Comparing antibody variants against an HPr family phosphocarrier protein

Our target is an HPr family phosphocarrier protein from Paraburkholderia: MVVMEGWVEVDRRWGRPGYEPTTVACIASGFVSEIVCFANGRFVNGKDAMSVMSLRVRPGTEVRIVATGPDEAAAVQAVCEVLGPQRAAADVYRQTC

We start from this antibody Fv: VH: QVQLQESGPGLVKPSETLSLTCTVSGFISINERWHWVRQAPGKGLEWLGVISRRGRTNYNTPFTSRLTISVDTSKNQFSLKLSSVTAADTAVYYCARYGARGDYHWGQGTLVTVSS VL: EIVLTQSPDFQSVTPKEKVTITCRASQSVYLFLHWYQQKPDQSPKLLIKYASILASGIPSRFSGSGSGTDFTLTINSLEAEDAATYYCQQDDNNQYTFGQGTKLEIK

Predicted complex (target, then binder):
């Protein structure tokens, strides 16, 4: 019944290995919560790599993440960290994918 | 408990700049968005603009030429400046915060009267 | 850009009756539609978030429904304290707008 959301600015490394739609989908798929990503007037299932690609985000694009489920807070944090300018904590997610 | 408090002059002369500050206390998350909203006497709610903790702003279209919102993260404050005011800018001004769970928290509001 | 139109602007209602207020968006706002109650001389109070989720501390007689462009706030059995002005508000695409408001009075 609860919803969690976050906003993140896409990192300048977007498009490099570990910083791409498949990475986002892989990380998002590790959560029970439903995850929706909003950008460029579109919204997509964050667990589907092709759908994430269709957002057509670039470095600097602001993405809104909305998660609904038992692990929604962790899901939002993880997706925001994968998309954004992050430190060592986000690298753990990339290593598992 | 989260609290928001508006502060600033209650009376502003026409053509001058209306300036308000909102102080936010309690737990503050990185993903919060902070808003200014106003309500003219007997009228509906009118959104003015939003600012993120990083200073990214978006303004309601009629106000883009007159409105500046800024943030001081070290003081957990954000401010409003509305230039070239007229009597039409007389209103109760609210600050509000939008949290990650879609919950808005509102200040009590402060009446600003634009009069000679 | 996005306009929210509420209906009706004003309604006088008998206690215990069901009240329905509608909000129509000029373009899809997906699920980013919220409802507020405002009593005279008070700050707005969040009733419903994300079209249908009841805010904390709000009585269960309040409910919301809809998605996209057409949204409804329902008060299932009106109480005297529900006399207030009600607003819908959208926050899709980092733009925020309010509907014009619906004033409810009790007969």
């Amino acid at each position: 019944m609860v919803v969690m959301e976050g906003w993140v600015e896409v990192d300048r490394r977007w498009g490099r290995p570990g910083y791409e739609p498949t990475t986002v989908a892989c990380i998002a798929s590790g959560f029970v919560s439903e995850i929706v990503c909003f950008a460029n007037g579109r919204f997509v299932n964050g667990k589907d790599a092709m759908s994430v690609m269709s957002l057509r985000v670039r470095p600097g694009t602001e993405v809104r993440i909305v998660a609904t489920g038992p692990d929604e807070a962790a899901a939002v944090q993880a997706v925001c960290e994968v998309l954004g300018p992050q430190r060592a904590a986000a690298d753990v997610y990339r290593q598992t994918c | 408990q989260v609290q928001l408090q508006e502060s600033g002059p209650g009376l502003v002369k026409p053509s001058e700049t209306l300036s308000l500050t909102c102080t936010v206390s309690g737990f503050i998350s990185i993903n919060e968005r902070w808003h200014w909203v106003r309500q003219a006497p007997g009228k509906g709610l009118e959104w003015l603009g939003v600012i993120s903790r990083r200073g990214r702003t978006n303004y309601n279209t009629p106000f883009t030429s007159r409105l500046t919102i800024s943030v001081d993260t070290s003081k957990n404050q954000f401010s409003l400046k509305l230039s070239s005011v007229t009597a039409a800018d007389t209103a109760v001004y609210y600050c509000a915060r939008y949290g990650a769970r879609g919950d808005y928290h509102w200040g009590q509001g402060t009446l600003v009267t634009v009069s000679s | 850009e996005i306009v929210l139109t509420q209906s009706p602007d004003f309604q006088s209602v008998t206690p215990k009756e069901k009240v329905t207020i509608t909000c129509r968006a000029s373009q899809s706002v997906y699920l980013f539609l919220h409802w507020y109650q405002q009593k005279p001389d008070q700050s707005p109070k969040l009733l419903i978030k994300y079209a249908s989720i009841l805010a904390s501390g709000i009585p269960s007689r309040f409910s919301g429904s809809g998605s996209g462009t057409d949204f409804t706030l329902t008060i299932n059995s009106l109480e005297a304290e529900d006399a207030a002005t009600y607003y819908c508000q959208q926050d899709d695409n980092n733009q925020y707008t309010f509907g014009q408001g619906t004033k409810l009075e009790i007969k």

All the structures and outcomes we discuss are model predictions, and none has been measured in the laboratory.

Round one combines H:R101N+L:Y50H. (H: and L: mark the antibody's heavy and light chains, each numbered sequentially; target residues have no prefix.) In CDR-H3, H:R101 lies against M4 and forms a salt bridge with E72, while L:Y50, in CDR-L2, rests on V3 and hydrogen-bonds to E5. Predicted binding is much weaker, and the model finds no reliable pose. Shorter side chains may fall short of both glutamates, but we cannot divide the blame between them.

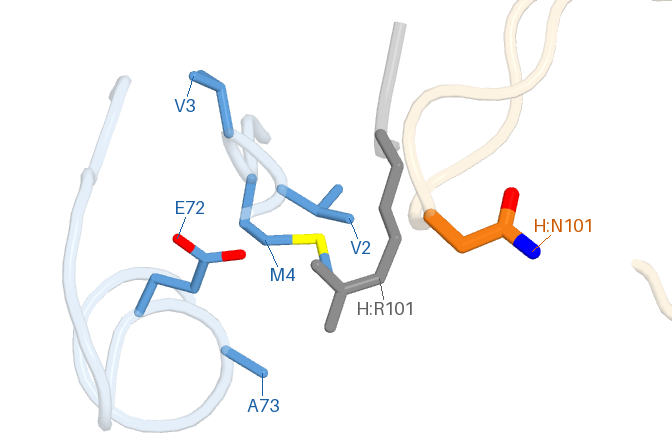
H:R101N near V3, M4 and E72, with the old side chain in gray, the new one in orange and target residues in blue. Dashes in these pictures mark polar contacts in a single prediction; the description keeps to bonds found in a majority of the models.

Each round builds on the best design so far, the parent sequence, which is still our starting Fv. Round two tries L:F32L in CDR-L1, where the phenylalanine nestles against F38, R64 and V66. The calculation disfavors it. The pose is uncertain, but in this loop as it stands, leucine may cover the patch less well than a flat ring.

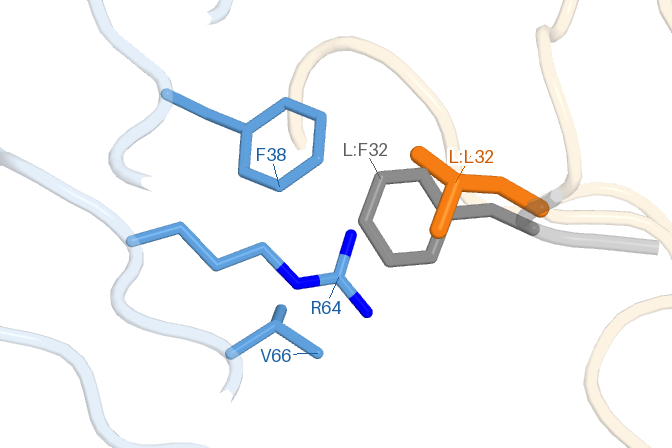
L:F32L laid onto the parent's pose, beside F38, R64 and V66.

In round three we have L:Y30V+L:N94I. The CDR-L1 tyrosine leans on F38 and F43, and the CDR-L3 asparagine only brushes W7 and E62. By the model, this variant is far less likely to bind, and it cannot be placed with confidence. Lost aromatic packing is a plausible cause, although neither mutation is tested alone.

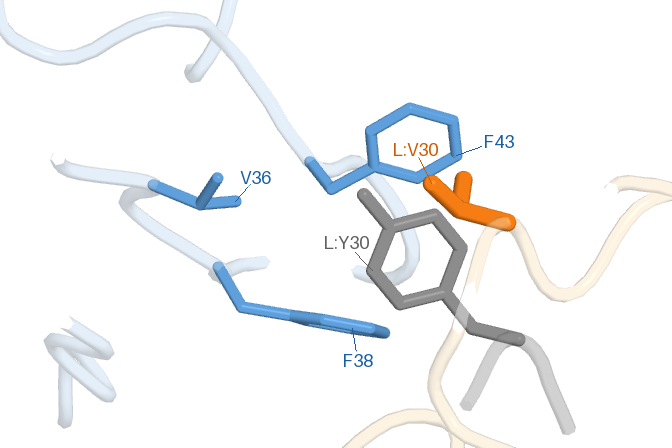
L:Y30V with V36, F38 and F43.

Round four returns to the ring that meets F38, R64 and V66, with L:F32Y. It is inferior by the score. We have no dependable structure, but tyrosine adds only a hydroxyl, which perhaps lacks room or a hydrogen-bond partner here.

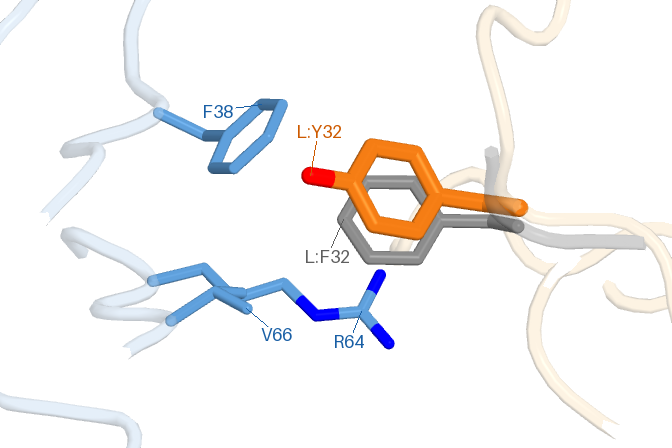
L:F32Y overlaid on the parent's pose, with F38, R64 and V66.

Round five, H:A100S, changes a CDR-H3 residue whose backbone hydrogen-bonds to the backbone of E5. The mutation is predicted to be harmful, and no clear pose emerges. Serine could make the same backbone bond, so that contact alone does not explain the result.

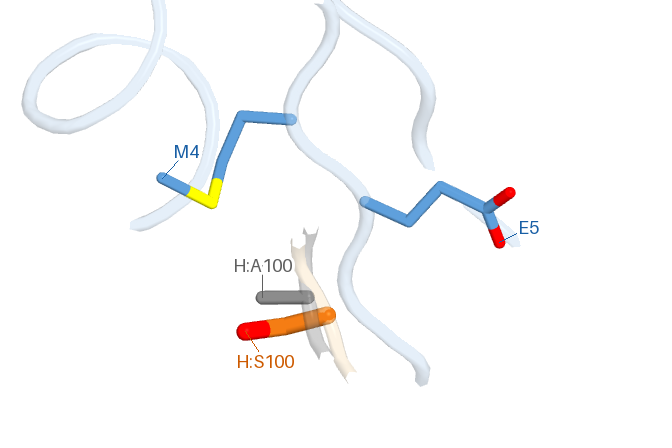
H:A100S next to M4 and E5.

For round six we move to CDR-H2, where H:R54K replaces an arginine paired with E9. Predicted binding is weaker, with the geometry unresolved. Lysine keeps the positive charge, which suggests that arginine's reach or its forked, hydrogen-bonding tip matters.

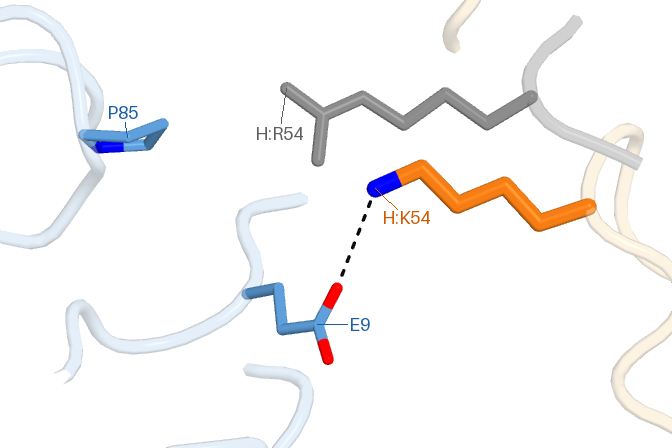
H:R54K with E9 and P85.

Round seven is L:D92R, in CDR-L3, where the aspartate merely grazes R64. The calculation strongly favors it. The arginine hydrogen-bonds to the backbone of G41 and lies against F43, and L:Y30 gains packing with V36. A long side chain probably suits this spot because it can both cover an aromatic ring and donate a hydrogen bond to a backbone carbonyl. This variant becomes the parent sequence.

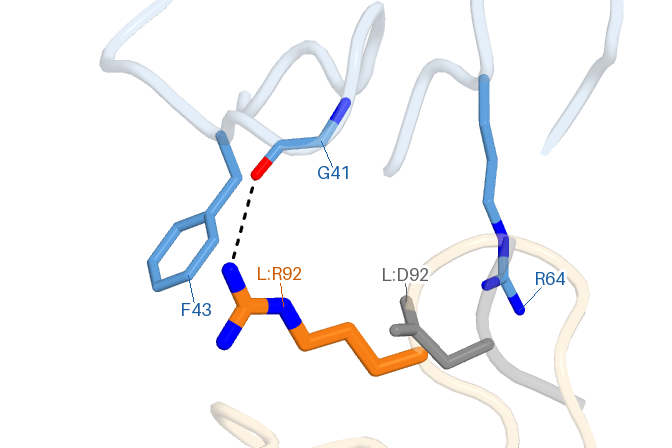
L:D92R with G41, F43 and R64.

On that background, round eight tests L:F32L, again replacing the ring against F38, R64 and V66. Predicted binding is much weaker, and the model settles on no pose. Apparently the contacts of L:R92 do not make up for the smaller side chain.

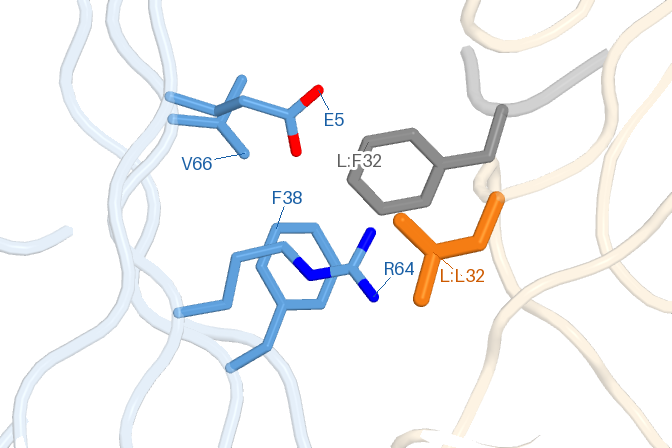
L:F32L among E5, F38, R64 and V66.

Round nine, H:R101L, takes the arginine that touches M4 and pairs with E72. The variant is far inferior by the score and has no trustworthy pose. Leucine might still pack against methionine, but it offers a glutamate nothing, so the missing salt bridge is a likely cause.

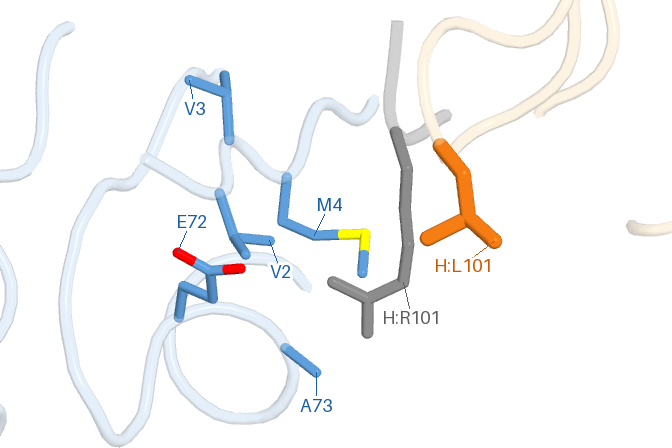
H:R101L near V3, M4 and E72.

Round ten changes two arginines, H:R101F+L:R92S. The first engages M4 and E72, the second the G41 backbone and F43. The pair is predicted to be very harmful, leaving the complex poorly defined. Phenylalanine has no charge and serine has little reach, so either or both could be responsible.

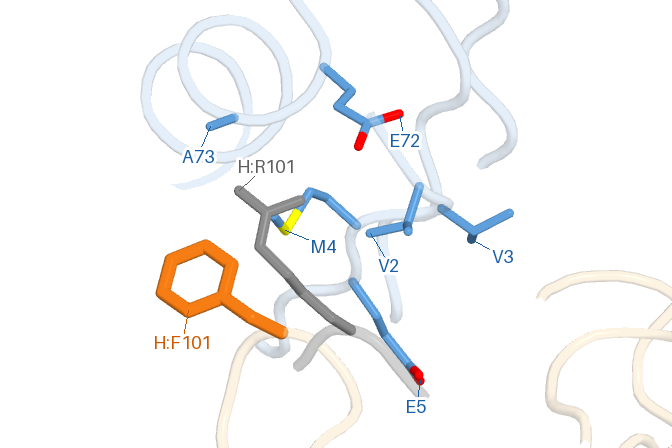
H:R101F with V3, M4, E5 and E72.

In round eleven, H:R33Y alters a CDR-H1 residue that lies along W7 and forms a salt bridge with E62. The model makes this variant much less likely to bind and gives no firm placement. Tyrosine could in principle stack on tryptophan, but it cannot supply the charge that E62 seems to call for.

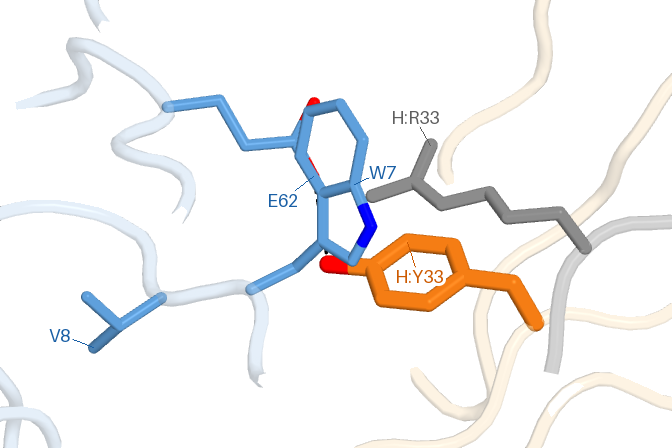
H:R33Y beside W7, V8 and E62.

Round twelve stays in that loop with H:N31S, where the asparagine makes only glancing contact with G6 and W7. It is disfavored by the calculation. Serine skims the same residues, yet L:Y30 loses its packing with V36, and L:R92 with F43. The whole Fv may sit a little differently, since the local contacts offer no explanation.

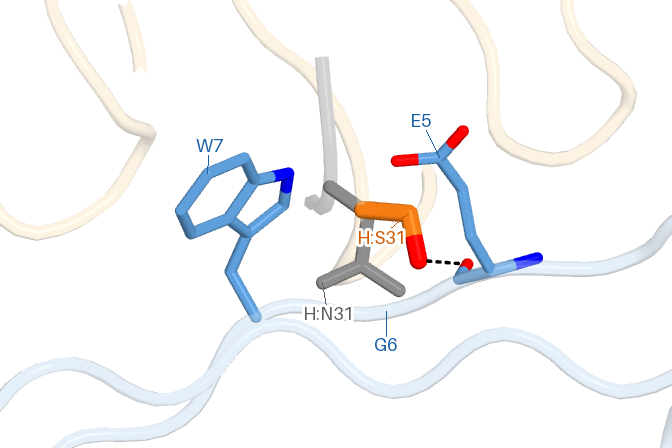
H:N31S alongside E5, G6 and W7.

Round thirteen applies H:R101N alone, at the position contacting M4 and E72. Predicted binding is far weaker, again without a convincing pose. So this mutation is damaging even without L:Y50H. With both a polar and a hydrophobic replacement losing on their own, we can infer that the site prefers length together with positive charge.

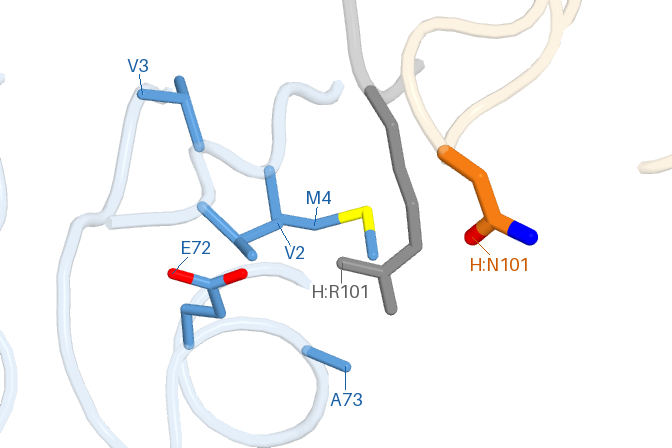
H:R101N with M4, E72 and A73.

Round fourteen is H:E32D, at a CDR-H1 glutamate with no persistent contact to the target. It is predicted to be helpful. The aspartate has no lasting contact either, but neighboring H:N31 now hydrogen-bonds to the W7 backbone, and L:Y50 gains packing against E5. The effect is presumably indirect, with the shorter acid adjusting how the loop sits. We carry it forward alongside L:D92R.

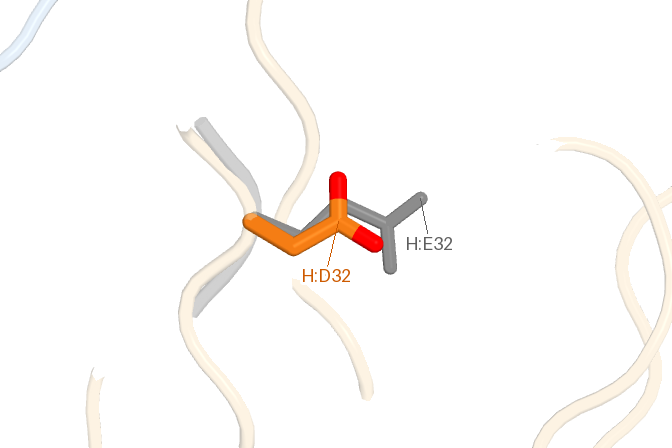
H:E32D, with no target residue close enough to be drawn.

Round fifteen puts L:F32L into this parent sequence, where the ring still meets F38, R64 and V66. The calculation strongly disfavors it, and the binding mode is unclear. As before, leucine may fill the space poorly when the rest of CDR-L1 is unchanged.

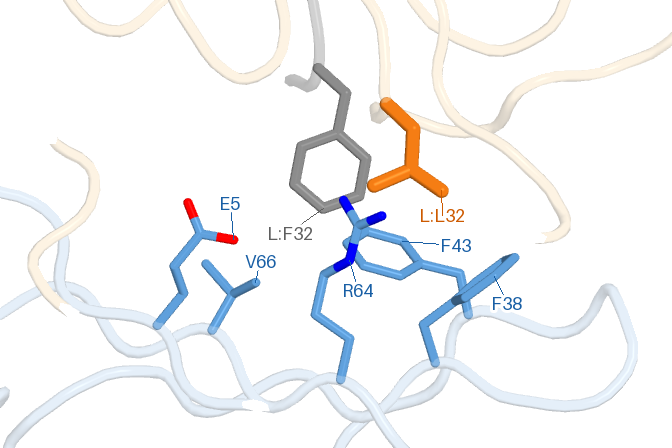
L:F32L with F38, F43, R64 and V66.

Round sixteen changes adjacent residues, L:L31I+L:F32L. L:L31 has no stable contact with the target, while L:F32 sits against F38, R64 and V66. This variant is superior by the score. L:I31 lightly touches V3 and T68, and L:L32 packs against F38 and R64, though no longer V66. Elsewhere, L:Y30 gains a hydrogen bond to E34, and L:N93 comes to rest on G41.

Compare that with the previous round: the only difference is L:L31I, so isoleucine is what makes the leucine acceptable. Branching close to the backbone, it may reshape the loop so that both its neighbors fit. We do not know how it would fare beside phenylalanine. Both mutations enter the parent sequence.

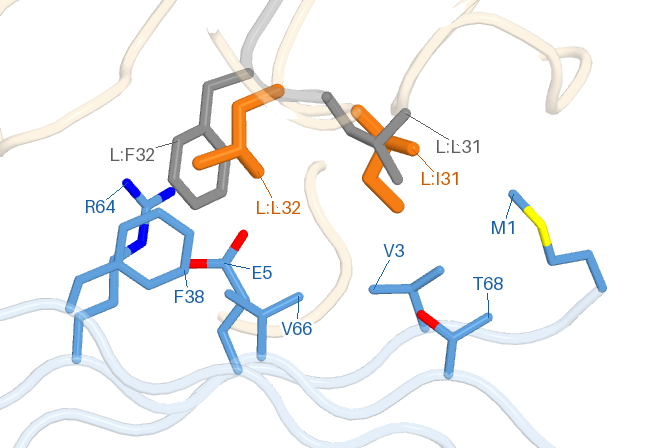
L:L31I+L:F32L with V3, F38, R64, V66 and T68.

In round seventeen, H:Y98D replaces a CDR-H3 tyrosine that packs against E5 and hydrogen-bonds to both E5 and R64. Predicted binding is much weaker, with no pose we can rely on. Aspartate is probably too short to link those residues, and its charge may repel E5.

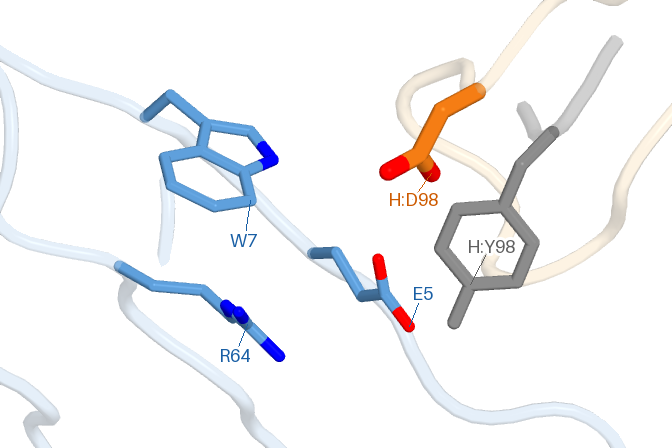
H:Y98D near E5, W7 and R64.

Round eighteen tries L:Y30R, where the tyrosine now hydrogen-bonds to E34 and lies against E34, V36 and F43. By the model, the variant is far less likely to bind, and its placement is uncertain. Arginine might pair with E34, but it probably cannot match the ring's fit on the hydrophobic neighbors. That reading also agrees with the valine-containing variant in round three.

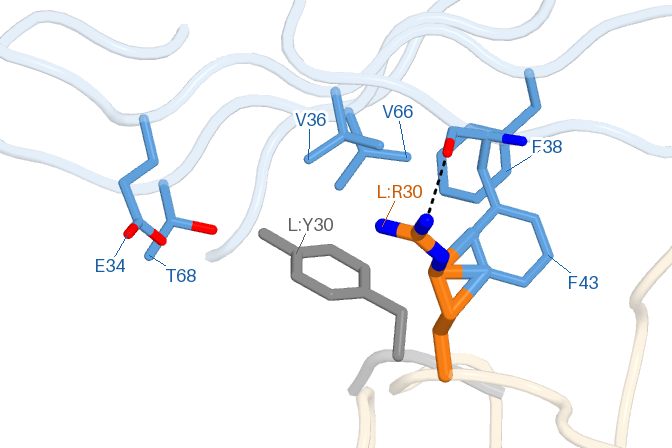
L:Y30R with E34, V36, F38 and F43.

The best design overall is therefore that of round sixteen, carrying H:E32D+L:L31I+L:F32L+L:D92R. Its predicted binding is much stronger than that of the starting Fv, and its interface is modelled with confidence.

Here is its sequence: VH: QVQLQESGPGLVKPSETLSLTCTVSGFISINDRWHWVRQAPGKGLEWLGVISRRGRTNYNTPFTSRLTISVDTSKNQFSLKLSSVTAADTAVYYCARYGARGDYHWGQGTLVTVSS VL: EIVLTQSPDFQSVTPKEKVTITCRASQSVYILLHWYQQKPDQSPKLLIKYASILASGIPSRFSGSGSGTDFTLTINSLEAEDAATYYCQQDRNNQYTFGQGTKLEIK

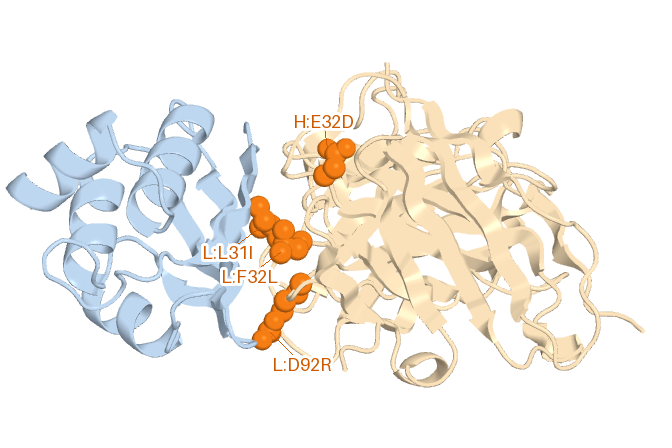
The whole final complex, with the target in pale blue, the binder in pale orange and side chains that differ from the start as orange spheres.

So what does this target want from a binder? On a site made mostly of strands, the predictions favor arginines that both pack and pair with glutamates: H:R33 at W7 and E62, H:R101 at M4 and E72, and H:R56, which we never varied, at E9 and E62. They favor tyrosines that combine packing with hydrogen bonds: H:Y98 at E5 and R64, L:Y30 at E34, V36 and F43, and, on less direct evidence, L:Y50 at V3 and E5. The target's backbone offers further holds, for H:N31 at W7, H:A100 at E5 and the long side chain of L:R92 at G41. R64 takes an acidic partner in L:D91 and, with F38, a hydrophobic one at L:32.

The predictions argue against removing the charge at H:33 or H:101, trading the rings at H:98 or L:30 for charged side chains, and assuming that mild swaps such as H:R54K, H:A100S, H:N31S or L:F32Y are harmless. They also favor attention to residues that hardly touch the target: aspartate is preferred over glutamate at H:32, and leucine at L:32 is favored here only with isoleucine beside it at L:31.